The target is a DUF985 domain-containing protein from Actinomycetes: MNSHESDEQDGTATAEALAAHFSLTPLPREGGRFRRLWAGPPRADGRPEGTAIVMLLTASPDDYSALHRLPSDEIWHHYLGDPLHLLLLHPDGTATTPVLGPDVLGAGQHVQLTVPAGTWMGARVAPGGAWTLFGCTMAPGYTDAGYEHGDAEALARAHPRHAATIRELGR

The starting design is a 74-residue minibinder: SNMGDNFDLTAQQKIYVNFKVAELADFVGKKAAGGVSKHELEDLEFKIMMTLSEIKDQLTPEEYERFLRLFAGR

Here is the predicted structure of the unmutated complex.
């Protein structure tokens, strides 16, 4: 076997070792594997002051962050591994495709990216990559009431220039 | 009553658990009332699952089983 097959096996083995190390579990509907490593103390109304998760995506076809929306800002942090391609559908009807990753000065990637409240977001490991370990933080913290899962067909109709990508990030 | 009072929790844990139980009751109520689209129903079912998981994380396994009985019987 040549180095290409060894690199793929090393990437898969590393991803599974990381999932085991952090005791990551599947994130239903959104996708990927995650664990909440921190939640701040509850406010008077019970909502956490903040939350932080670690998350893993791999190059497997079904292993992507499906389009979803939150009512508060969420910050995405690149930790390890390959770059992560995001699709952001903004409330003003525009769309952007930032890359979360370590190559700040060369490729203009983001090590830390704020997704503003009300923005639809989805993500997949960059083409040719094997896996990405990243974090998501919110202040105030994540709530289930705030999570909104994307209707891929409705979003594709609203954003025809990105319809194929939207459908690929639907679940 | 405050569901968190049924368990051996710190004051902060009680505040959080009561918040999550209120969220759970809201999602279950909306599902039972009906009149939602298939997409909305799937979203509610996801939220119920996640909220139950978050409550479970605050309780011992024995406490969680008792929680389920108390919540179902309300």

The site is mostly loops. The target offers Pro28 and Arg29, a stretch from Pro41 to Pro48, and another from Tyr142 to Asp151, in which Asp144 and Ala145 are helical. Two binder helices lie against this surface. Every structure and outcome here is a model's prediction, untested by experiment. Each variant is compared with the parent sequence, the best design up to that point.

The form of the binder with glutamine in place of Asp43 is predicted to grip the target far less tightly. The aspartate, on helix 2, makes a salt bridge to the target's Arg29, and the variant has no reliable placement. Losing that charge pair may matter in this background, but there are no new contacts to judge by.

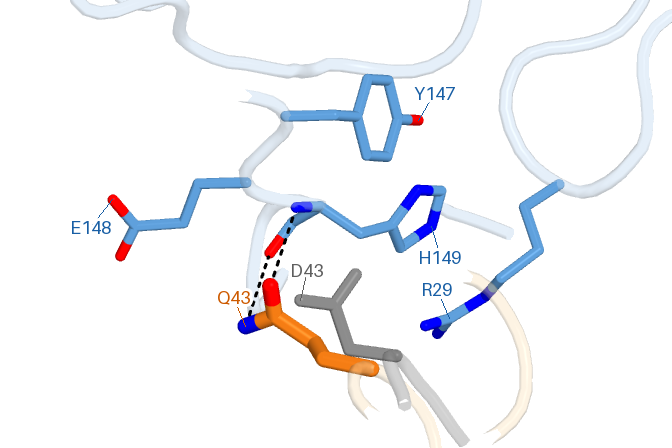
Glutamine (orange) in place of Asp43 (gray), with the target's Arg29, Tyr147, Glu148 and His149 in blue. Throughout, dashed lines are the polar contacts of just the one model drawn; the text follows the consensus of the predictions, so the two can differ.

With methionine in place of Glu42, the binder's modelled hold on the target loosens sharply. This helix 2 glutamate also pairs with the target's Arg29. Methionine offers length without charge, which may be why the docking becomes uncertain.

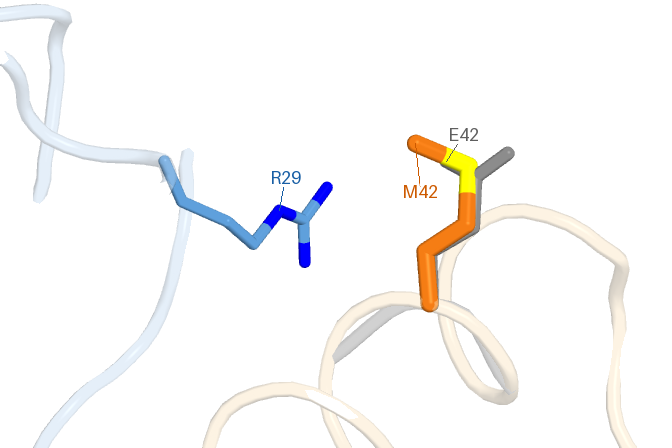
Methionine in place of Glu42, laid onto the parent's pose beside the target's Arg29.

What glutamate in place of Gln12 produces is much tighter predicted binding, and the mutation is carried forward. Both side chains rest against the target's Pro42 from helix 1. They are similar in shape, so the added charge may be responsible, but the contacts do not explain the gain.

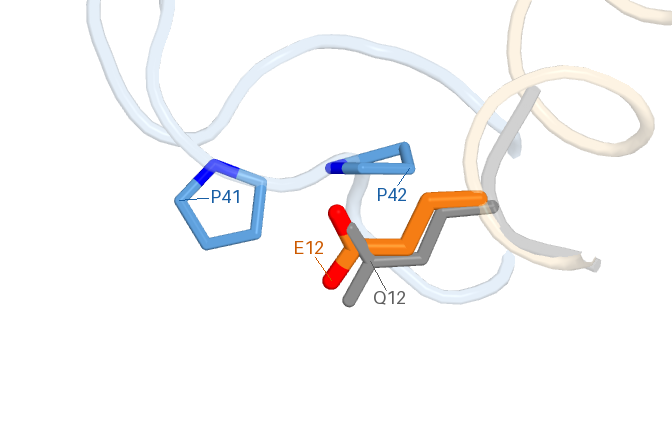
Glutamate in place of Gln12, with the target's Pro41 and Pro42.

Once tryptophan stands in place of Phe19, the binder is expected to bind far more loosely. The phenyl ring, on helix 1, lies against the target's Gly46, Arg47 and Thr143, whereas the variant finds no convincing position. A ring lying against glycine is close to the backbone, and there may be no room for the larger indole.

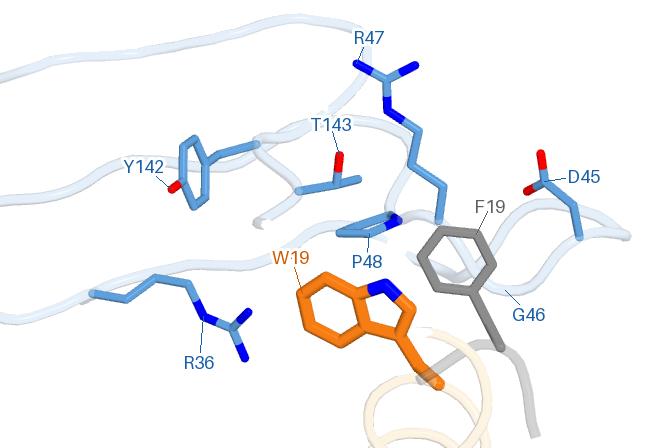
Tryptophan in place of Phe19, with target residues including Gly46, Arg47 and Thr143.

For tyrosine in place of Phe27, the computed result is a large loss of binding relative to the parent sequence. Further along helix 1, Phe27 covers the target's Asp144 and Ala145. The variant cannot be placed with confidence, perhaps because the added hydroxyl is crowded or shielded from water.

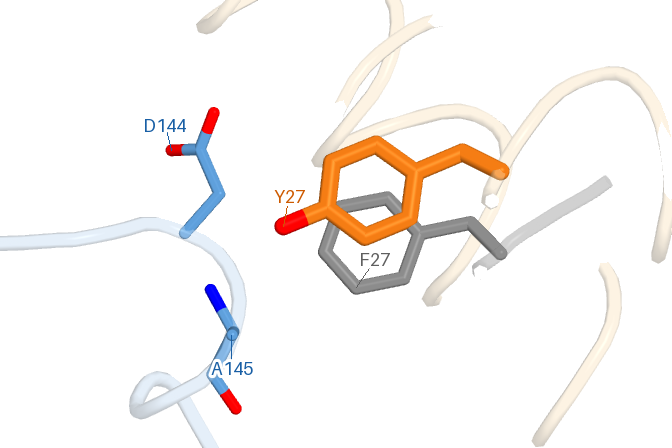
Tyrosine in place of Phe27, with the target's Asp144 and Ala145.

The affinity of the variant with tyrosine in place of Thr51 is estimated to be far lower than that of the parent sequence. The threonine, on helix 2, hydrogen bonds to the target's Asp144. Tyrosine carries its hydroxyl much further out, on a ring that probably cannot fit, and no dependable complex emerges.

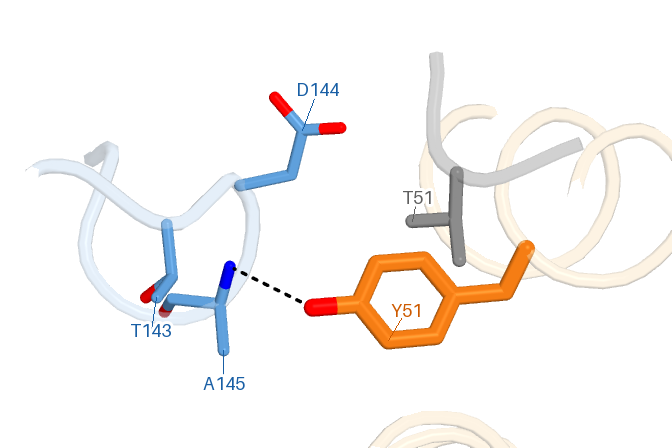
Tyrosine in place of Thr51, with the target's Thr143, Asp144 and Ala145.

The form with glutamine in place of Met49 is predicted to grip the target more tightly, and it becomes the parent sequence, with Glu12 retained. Either side chain leans on the target's Pro28 from helix 2. The contact does not account for the improvement, though an amide might suit the position better if it is partly exposed to water.

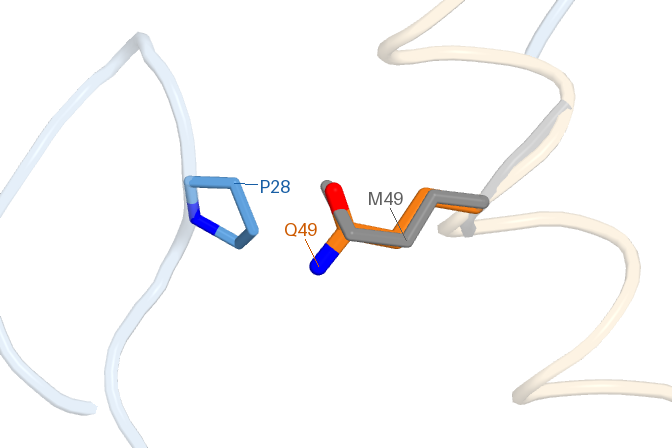
Glutamine in place of Met49, with the target's Pro28.

With methionine in place of Glu42, now alongside Glu12 and Gln49, the predicted hold again loosens greatly. The salt bridge to the target's Arg29 is no longer possible, and the binder's position is unresolved. The same result in two backgrounds suggests that this carboxylate helps anchor helix 2.

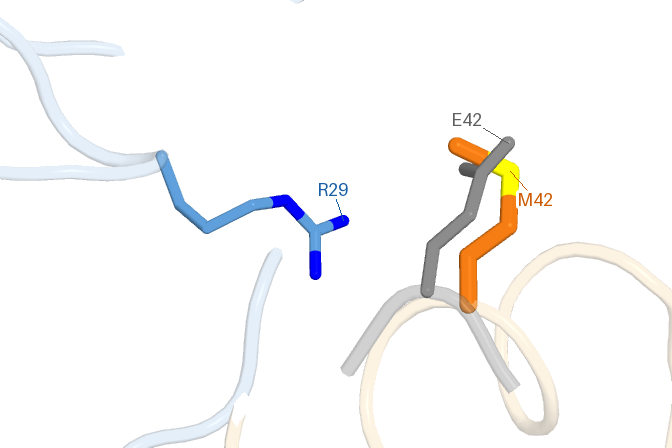
Methionine in place of Glu42, with the target's Arg29.

Glutamine in place of Glu23 produces much weaker computed binding. This helix 1 glutamate sits near the like charge of the target's Asp144, but also hydrogen bonds to the backbone of its Ala145. Neutralizing it should ease repulsion, yet no trustworthy arrangement remains. The carboxylate, a stronger acceptor than an amide, may earn more from the backbone than its charge costs.

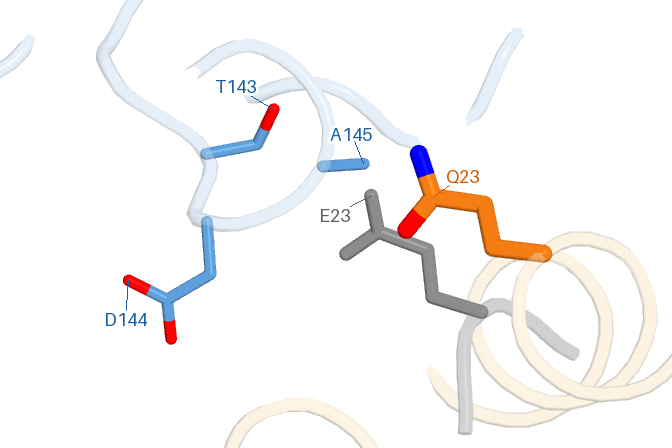
Glutamine in place of Glu23, with the target's Thr143, Asp144 and Ala145.

Once lysine is put in place of Glu54, the binder is predicted to bind more loosely. On helix 2, a like-charge approach to the target's Asp144 becomes a salt bridge. The binder's Glu23 and Lys47 also gain hydrogen bonds to that aspartate's backbone, and Glu23 settles against the target's Ala145. However, the binder's Glu12 leaves the target's Pro42, and the binder's Tyr16 loses both a hydrogen bond to Arg36 and contact with Pro48 on the target. These losses along helix 1 seem to outweigh the local gains.

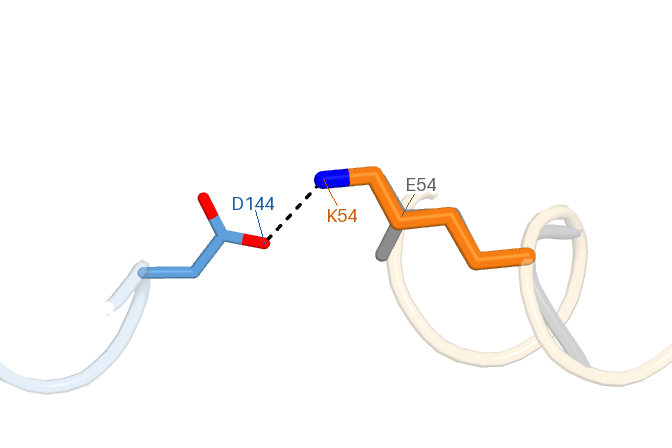
Lysine in place of Glu54, with the old binder laid onto the new pose beside the target's Asp144.

For aspartate in place of Gln49, computed binding comes out roughly level with the parent sequence, so glutamine stays. The shorter side chain gives up the target's Pro28 and finds no lasting partner, which suggests that this contact contributes little.

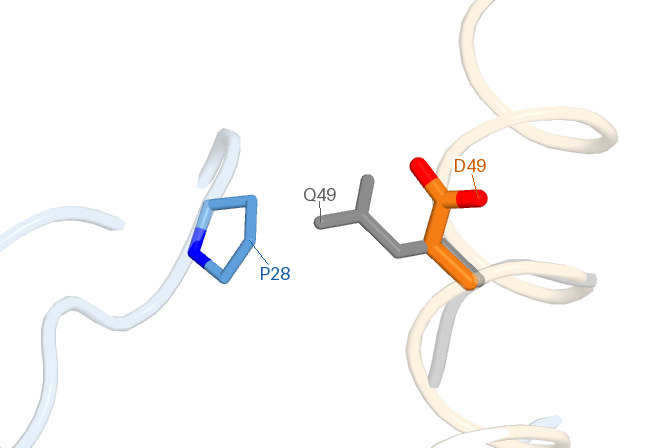
Aspartate in place of Gln49, with the target's Pro28.

The affinity with leucine in place of Phe19 is estimated to be far below that of the parent sequence. Leucine is hydrophobic but lacks the flat face that meets the target's Gly46, Arg47 and Thr143, and the variant has no clear binding mode. Taken with the tryptophan result, this points to a need for both the size and the shape of phenylalanine.

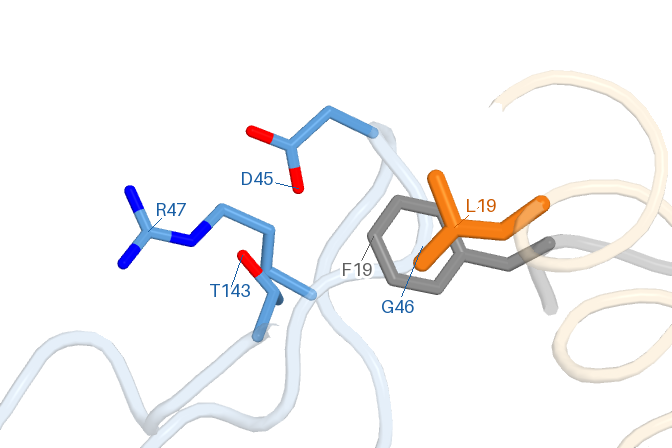
Leucine in place of Phe19, with the target's Asp45, Gly46, Arg47 and Thr143.

The form with proline in place of Phe27 is expected to grip far less tightly. The aromatic cover over the target's Asp144 and Ala145 is gone, and the docking is doubtful. Proline also lacks a backbone amide hydrogen, so it may distort helix 1.

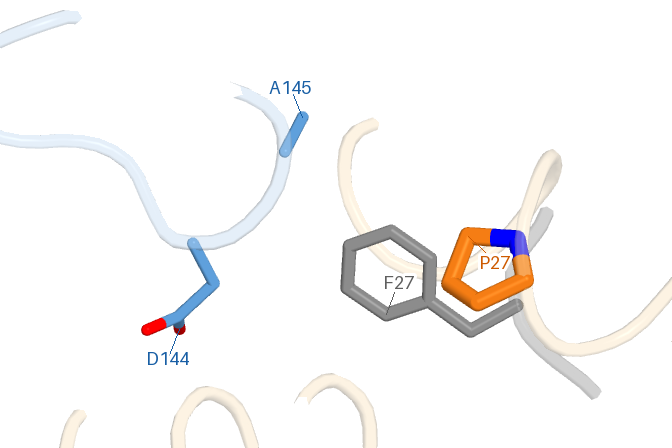
Proline in place of Phe27, laid onto the parent's pose beside the target's Asp144 and Ala145.

With glutamine in place of Asp43, this time alongside Glu12 and Gln49, the modelled hold tightens, and the mutation is kept. The residue trades its salt bridge with the target's Arg29 for a hydrogen bond to the backbone of the target's His149. The binder gains further bonds to the target's backbone, from Glu23 to Asp144 and from Lys47 to Asp144 and Ala145, which plausibly repay the lost charge pair. Since this mutation fares so poorly in the starting design, its benefit appears to depend on Glu12, Gln49 or both.

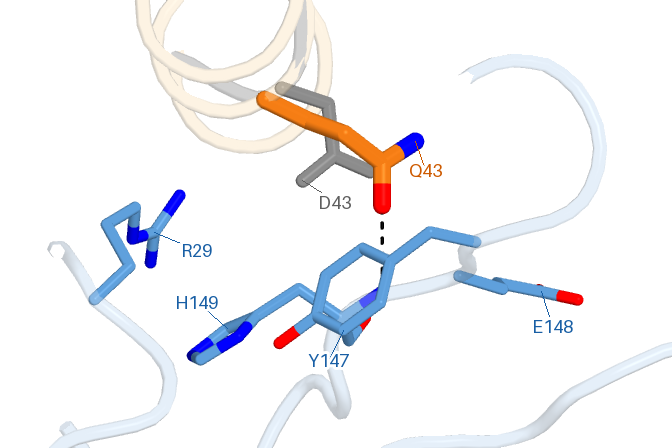
Glutamine in place of Asp43, with the target's Arg29, Tyr147, Glu148 and His149.

What threonine in place of Glu54 produces is essentially unaltered predicted binding, and the parent sequence stands. Threonine removes the like charge near the target's Asp144 and hydrogen bonds to its Arg36. As neither threonine nor lysine helps, the apparent repulsion probably costs little.

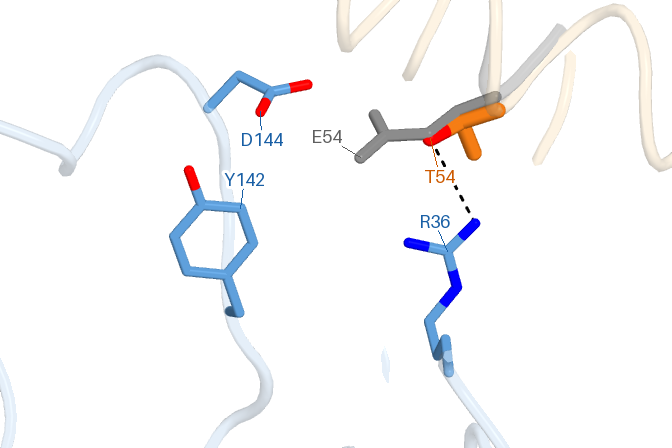
Threonine in place of Glu54, with the target's Arg36, Tyr142 and Asp144.

The best design overall carries Glu12, Gln43 and Gln49, has a confidently modelled interface, and is predicted to bind far better than the starting design: SNMGDNFDLTAEQKIYVNFKVAELADFVGKKAAGGVSKHELEQLEFKIQMTLSEIKDQLTPEEYERFLRLFAGR

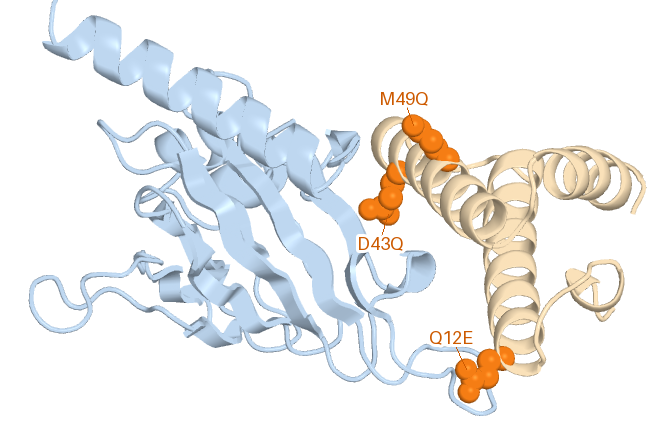
The final complex, with the target pale blue, the binder pale orange and the mutated side chains as orange spheres.

Against this target, the predictions favor closely fitted rings and hydrogen bonds to the backbone. On the binder's helix 1, that means phenylalanine at 19 against the target's Gly46, Arg47 and Thr143, and both phenylalanine at 27 and glutamate at 23 against its Asp144 and Ala145. Glutamate at 12 gives the largest gain, though the reason is unclear. On helix 2, they favor glutamate at 42 for the target's Arg29, a compact threonine at 51 for its Asp144 and, once Glu12 and Gln49 are present, glutamine at 43 for its His149 backbone. Position 49 does well with a polar side chain, and 54 accepts glutamate or threonine. The binder's Lys20, Phe46, Lys47 and Met50 also line the interface, but no variant tests them.

The predictions argue against resizing or replacing the rings at 19 and 27, removing the charge at 23 or 42, and putting a bulky ring at 51. They also disfavor lysine at 54, where a new salt bridge comes with lost contacts on the other helix.